Substitutions in a nanobody against an Entamoeba rhodanese domain-containing protein

The nanobody covered a patch of helix, strand and loop on its target, a rhodanese domain-containing protein from Entamoeba. This surface mixed hydrophobic side chains with polar and charged ones. All structures and binding outcomes here were computed, and none was measured in an assay.

Target sequence: MDIEVDYINDEQLIQLMKDEKIKLQIFDVRSSDVGTCVIHGAINYRVTELMKKIPQILEKYHNYNYIVVHCMRSQQRGPKCARALKEAFITSKYFSTSNVSIVILAGGFSNFFNKHFQEEDLFDSIE

Starting nanobody: QVQLQESGGGLVQAGGSLRLSCTTSGRTDSIYAVSWFRQAPGEEREFVGAILSSSGTAYYADSVKGRFTISRDNAKNTFYLQMNSLKTEDTAVYYCAAKVRLLIGGIPVYVIYWGQGTQVTVSS

Numbering is sequential along each chain, with no antibody scheme. Each round modified the best design so far, the baseline. Substituted residues are always the binder's, and the partners they touched are the target's.

Round 1 changed threonine 57 to tyrosine in CDR2, where threonine had no persistent partner. Predicted binding was greatly improved, and this became the baseline. The ring lay against Met1 and Thr91, probably spanning a gap that threonine could not, and the binder's Tyr59 gained a hydrogen bond to the Ile90 backbone.

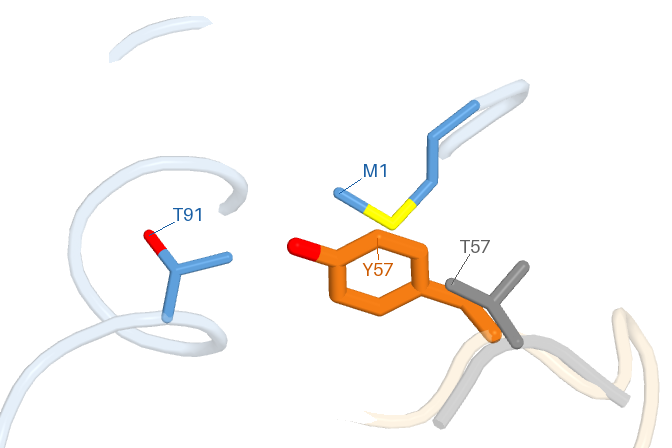
Threonine 57 to tyrosine beside target Met1 and Thr91, with the old side chain gray, the new one orange and target residues blue. Here and below, any dashes link polar atoms that lie close in one sampled model; the text counts only contacts that most of the models share.

Round 2 changed tyrosine 59 to glutamine in CDR2, with lysine 99 to valine and tyrosine 110 to tryptophan in CDR3. All three had made hydrogen bonds: Tyr59 to the Ile90 backbone, Lys99 to the Phe95 and Ser98 backbone, and Tyr110 to Lys86. Predicted affinity was far lower. No reliable pose emerged, so contacts could not explain the loss.

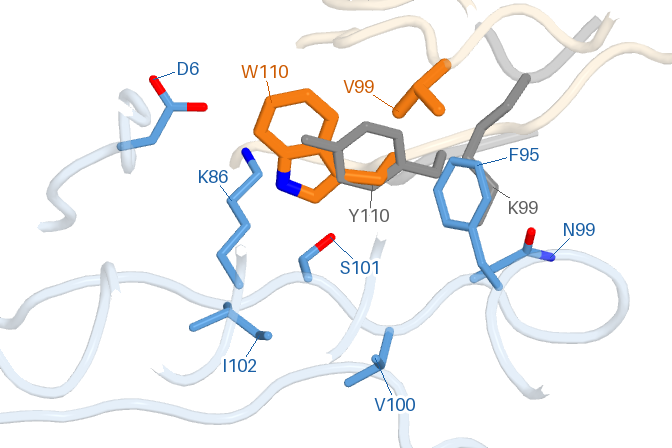
Tyrosine 110 to tryptophan and lysine 99 to valine, near target Lys86 and Phe95.

Round 3 paired tyrosine 32 to aspartate in CDR1 with isoleucine 107 to leucine in CDR3. Tyr32 had rested on Ile90 and Phe95, and Ile107 on Gln12, Leu16 and Tyr66. Predicted binding was reduced. Aspartate only grazed Lys86 and leucine lost Tyr66, so either loss of packing could have mattered.

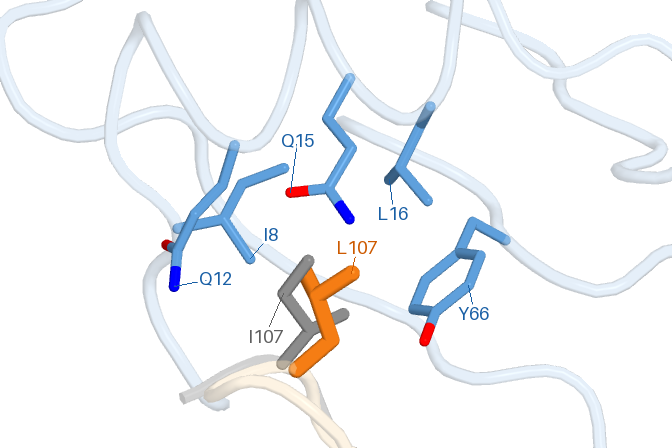
Isoleucine 107 to leucine, near target Gln12, Leu16 and Tyr66.

Round 4 combined isoleucine 107 to leucine with leucine 52 to alanine in CDR2, where Leu52 had covered Ile90 and Phe95. The variant was expected to be a much weaker binder. Leu107 again missed Tyr66, and Ala52 made no lasting contact, probably leaving hydrophobic surface uncovered.

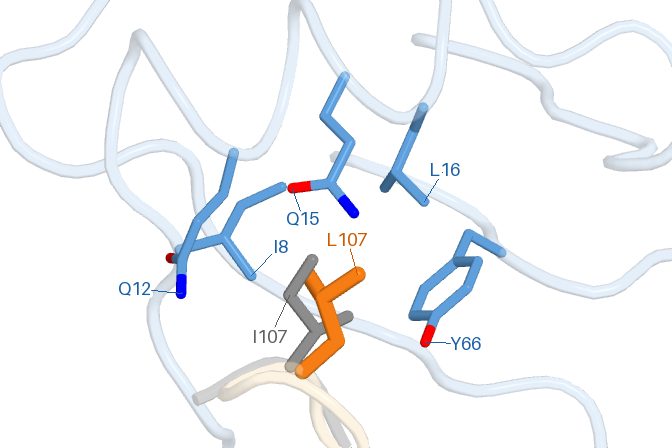
Isoleucine 107 to leucine, among target Ile8, Gln12 and Leu16.

Round 5 changed leucine 52 to phenylalanine, lysine 99 to arginine and, in CDR3, isoleucine 112 to aspartate. The first two had touched Phe95, and Ile112 had met Thr97 and Asn99. Predicted binding was sharply reduced. Arginine kept the backbone hydrogen bonds, but Phe52 exchanged Phe95 for Ile3 and Asp112 made only glancing contacts. The binder's Tyr32 and Ala33 also left Phe95, suggesting poorer burial of that ring.

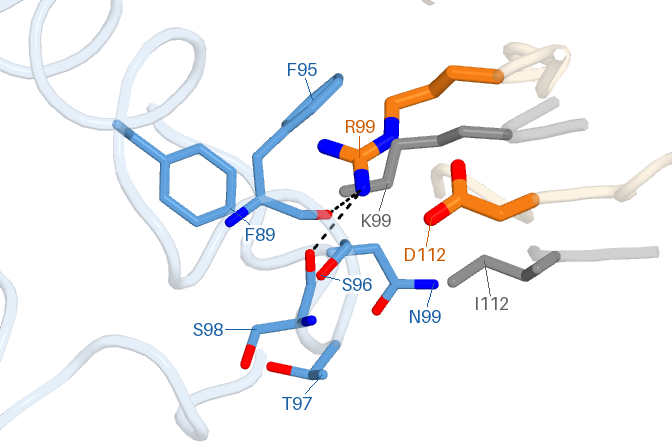
Lysine 99 to arginine and isoleucine 112 to aspartate, along target Phe95 to Asn99.

Round 6 tested leucine 52 to alanine alone, trimming the side chain over Ile90 and Phe95. Predicted affinity was much lower. Alanine held neither partner, so in this setting leucine's hydrophobic reach appeared necessary.

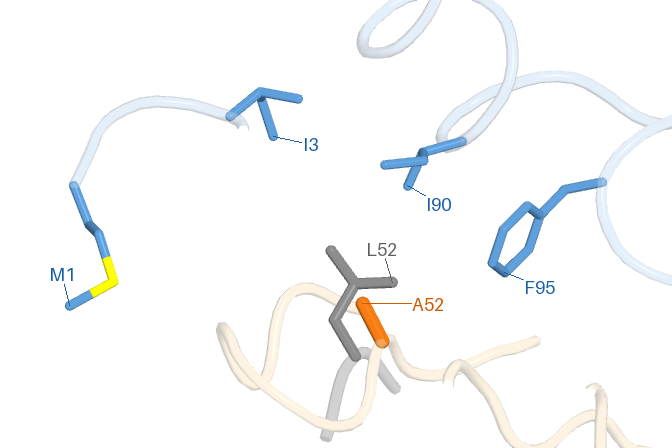
Leucine 52 to alanine, beside target Ile90 and Phe95.

Round 7 combined tyrosine 32 to aspartate, valine 34 to methionine and leucine 52 to alanine. Tyr32 and Leu52 had shared Ile90 and Phe95, while Val34 in CDR1 had no stable partner. Predicted binding was improved, and all three entered the baseline. The pose shifted: Asp32 formed a salt bridge with Lys86, the binder's Ala33 reached Ile90, and its Ser35 and framework Phe37 met Phe95. Met34 and Ala52 only brushed the target. The new seating probably made leucine's bulk dispensable, although no single substitution could take the credit.

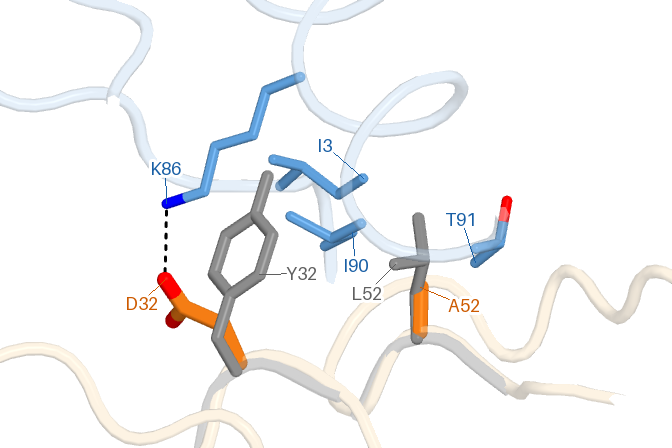
Tyrosine 32 to aspartate and leucine 52 to alanine near target Lys86 and Ile90, with the old binder overlaid on the new pose.

Round 8 changed alanine 50 to lysine in CDR2, where the methyl group had sat against Thr91 and Phe95. Predicted binding was greatly reduced. The complex could not be placed with confidence, plausibly because a long, charged side chain did not fit this snug site.

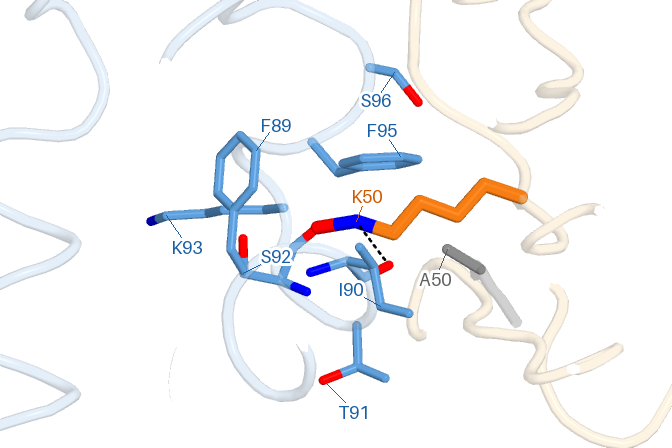
Alanine 50 to lysine, near target Thr91 and Phe95.

Round 9 changed alanine 50 to tyrosine at that same contact. A much weaker binder was predicted. Tyrosine touched Ile90 instead, while the binder's Ala33 lost Ile90 and its Ser35 lost Phe95. Both replacements thus pointed to a size limit.

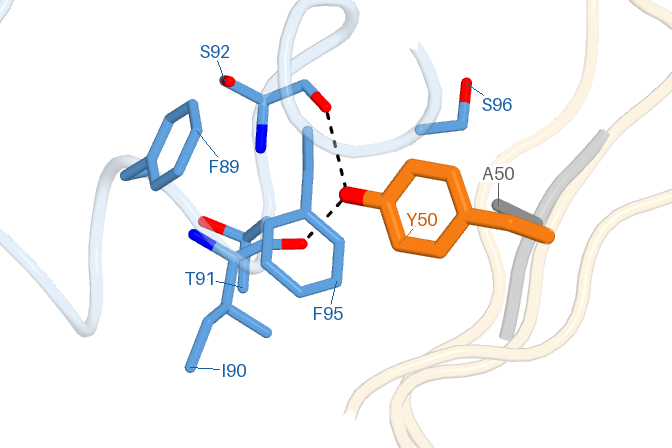
Alanine 50 to tyrosine near target Ile90 and Phe95, with the old binder overlaid on the new pose.

Round 10 changed methionine 34 to valine, tyrosine 57 to isoleucine and isoleucine 107 to leucine. Met34 had skimmed Phe95, Tyr57 had lain on Glu87 and Thr91, and Ile107 on Gln12 and Tyr66. Predicted affinity was lower. Val34 had no regular partner, Ile57 moved to Asp2, and Leu107 traded Tyr66 for Leu16. Losing the aromatic ring against the helix may have contributed.

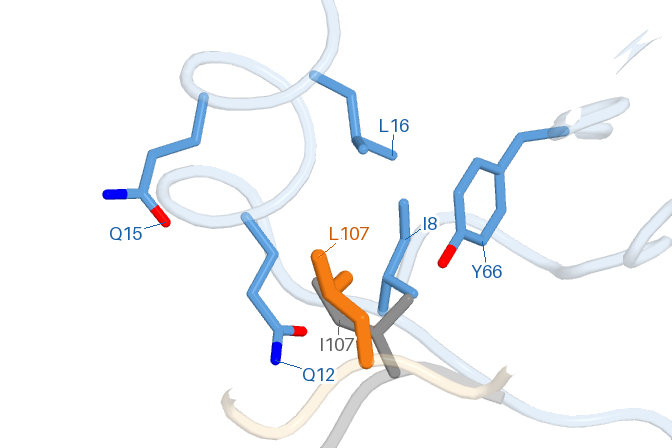
Isoleucine 107 to leucine, with target Gln12, Leu16 and Tyr66.

Round 11 changed arginine 101 to methionine in CDR3. Arginine had formed a salt bridge with Asp6 while lying near the similarly charged Lys86. Predicted binding was reduced. Methionine scarcely reached Asp6 and Ser101, suggesting that the bridge was lost with too little gained in return.

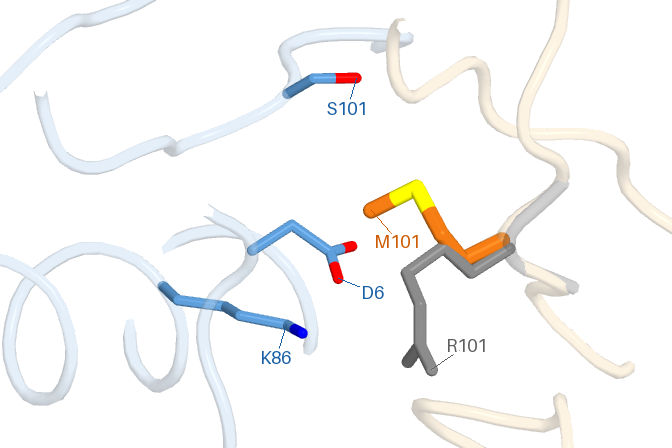
Arginine 101 to methionine, near target Asp6, Lys86 and Ser101.

Round 12 paired tyrosine 59 to asparagine with isoleucine 107 to leucine. Tyr59 had contacted Thr91 and Ser92, and Ile107 still touched Gln12 and Tyr66. The pair gave higher predicted affinity and joined the baseline. Asn59 hydrogen-bonded to the Thr91 backbone and Leu107 stayed on Gln12. Alongside, the binder's Gly106 gained a backbone hydrogen bond to Gln12 and its Pro108 settled against Tyr66. The added hydrogen bonds may explain the gain, but neither substitution was tested alone.

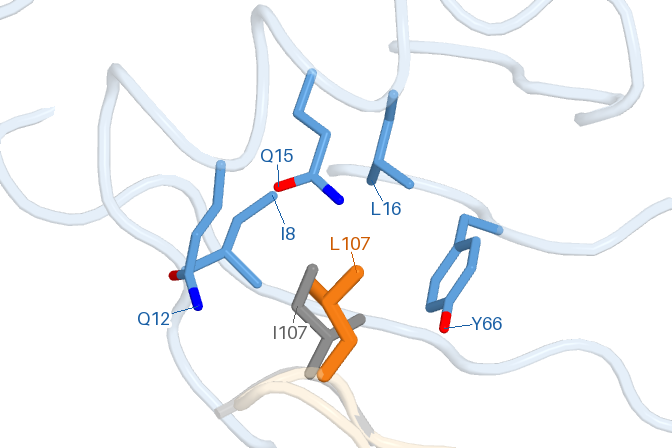
Isoleucine 107 to leucine, beside target Gln12, Gln15 and Tyr66.

Round 13 changed serine 35 to threonine in CDR1, serine 55 to aspartate in CDR2 and isoleucine 112 to valine. Ser35 and Ile112 had touched Phe95, while Ser55 had met Ile3 and hydrogen-bonded to Glu87. Predicted binding was markedly reduced. Thr35 and Val112 retained Phe95, but the binder's Phe47 and Ala50 lost it. Asp55 put a negative charge beside Glu87, probably turning a hydrogen bond into repulsion.

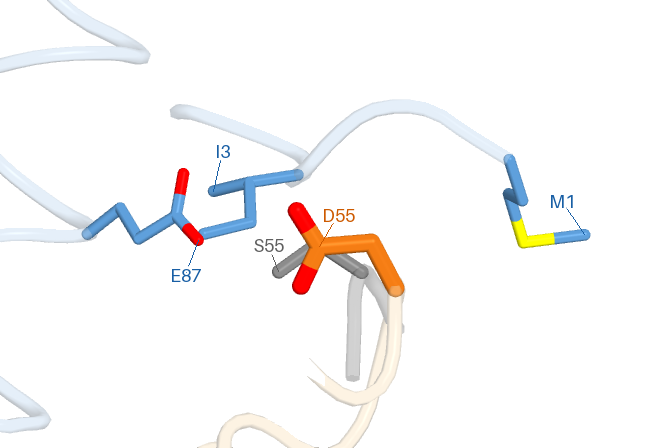
Serine 55 to aspartate, near target Met1, Ile3 and Glu87.

Round 14 changed aspartate 32 to serine and leucine 107 to asparagine, at the Lys86 salt bridge and the Gln12 contact respectively. Predicted affinity was far lower. Both new side chains made only faint contact, and the binder's Gly106 lost its hydrogen bond. Loosening at either site could have been responsible.

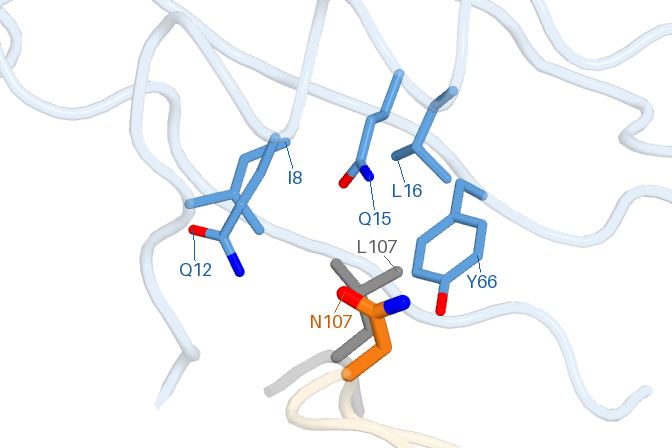
Leucine 107 to asparagine, near target Gln12 and Tyr66.

Round 15 changed aspartate 32 to tyrosine, serine 54 to alanine and leucine 107 to isoleucine. Asp32 had paired with Lys86 and Leu107 with Gln12, while Ser54 in CDR2 had grazed the target's N-terminus. This design was expected to be a much weaker binder. Tyr32 lay on Lys86 and Ile90 without a salt bridge, Ala54 changed little, and Ile107 had no lasting partner. The starting residues apparently suited the remodelled interface less well.

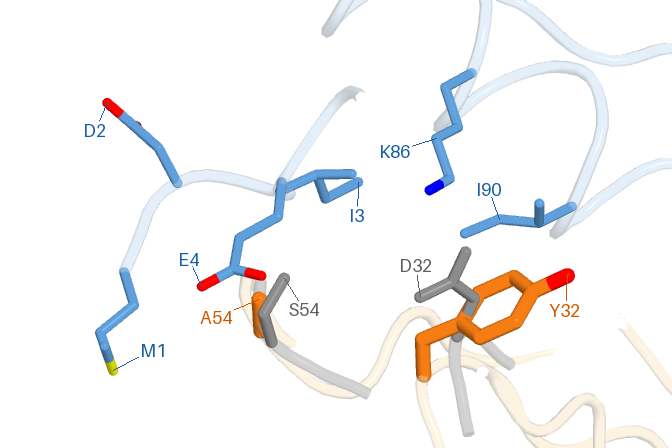
Serine 54 to alanine and aspartate 32 to tyrosine, near target Ile3, Lys86 and Ile90.

Round 16 changed alanine 97 to leucine, arginine 101 to aspartate and glycine 106 to histidine, all in CDR3. Ala97 had brushed Phe95, Arg101 had bridged to Asp6, and the Gly106 backbone had hydrogen-bonded to Gln12. Predicted binding was essentially unchanged, and the baseline stood. Leu97 pressed against Phe95 and Ser96, His106 kept the backbone bond, and Asp101 faced the like charge of Asp6. Better packing may have offset poorer electrostatics.

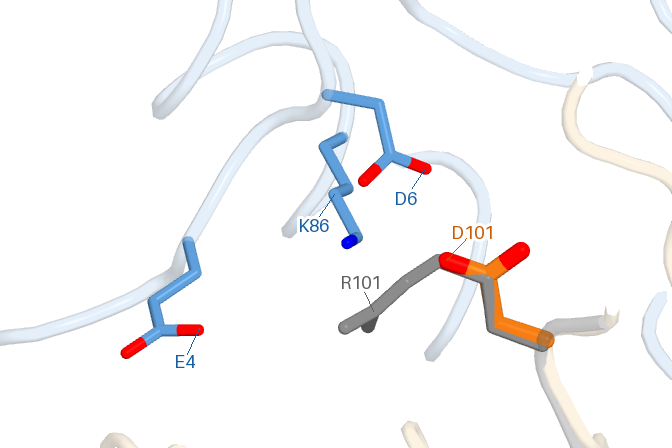
Arginine 101 to aspartate, near target Glu4, Asp6 and Lys86.

The best design was the round 12 baseline, carrying Asp32, Met34, Ala52, Tyr57, Asn59 and Leu107. Its interface was confidently modelled, and its predicted affinity was far higher than at the start.

Final nanobody: QVQLQESGGGLVQAGGSLRLSCTTSGRTDSIDAMSWFRQAPGEEREFVGAIASSSGYANYADSVKGRFTISRDNAKNTFYLQMNSLKTEDTAVYYCAAKVRLLIGGLPVYVIYWGQGTQVTVSS

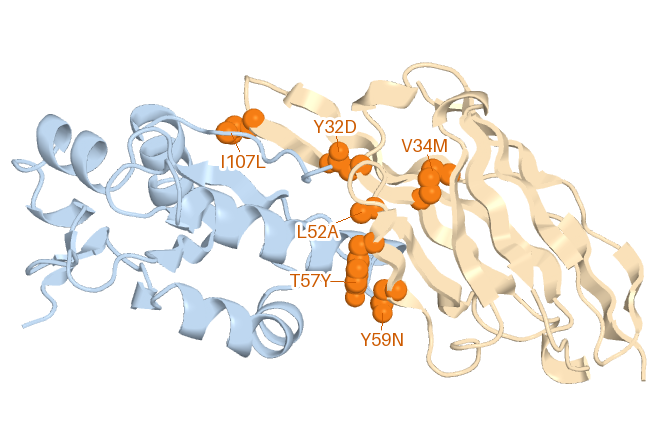
The final complex, with the target pale blue, the binder pale orange and side chains that differ from the start as orange spheres.

The predictions favored a binder that surrounded the target's Phe95, using Ser35, Phe37, Phe47, Ala50 and Ile112, with Lys99 hydrogen-bonding to the backbone there. Along the neighboring target helix, they favored an acid at binder position 32 for Lys86, a neutral hydrogen-bonding group at 55 for Glu87, an aromatic ring at 57 and an amide at 59 for Thr91. In CDR3, the preferred arrangement set Arg101 against Asp6, an aliphatic residue at 107 against Gln12, and Pro108 against the target's strands.

They disfavored bulk at binder position 50, uncompensated loss of the salt bridge to target Asp6 and, probably, an acid facing target Glu87. Other preferences depended on context: alanine at binder position 52 was costly alone, yet belonged to the best design once Asp32 and Met34 accompanied it and the pose had shifted.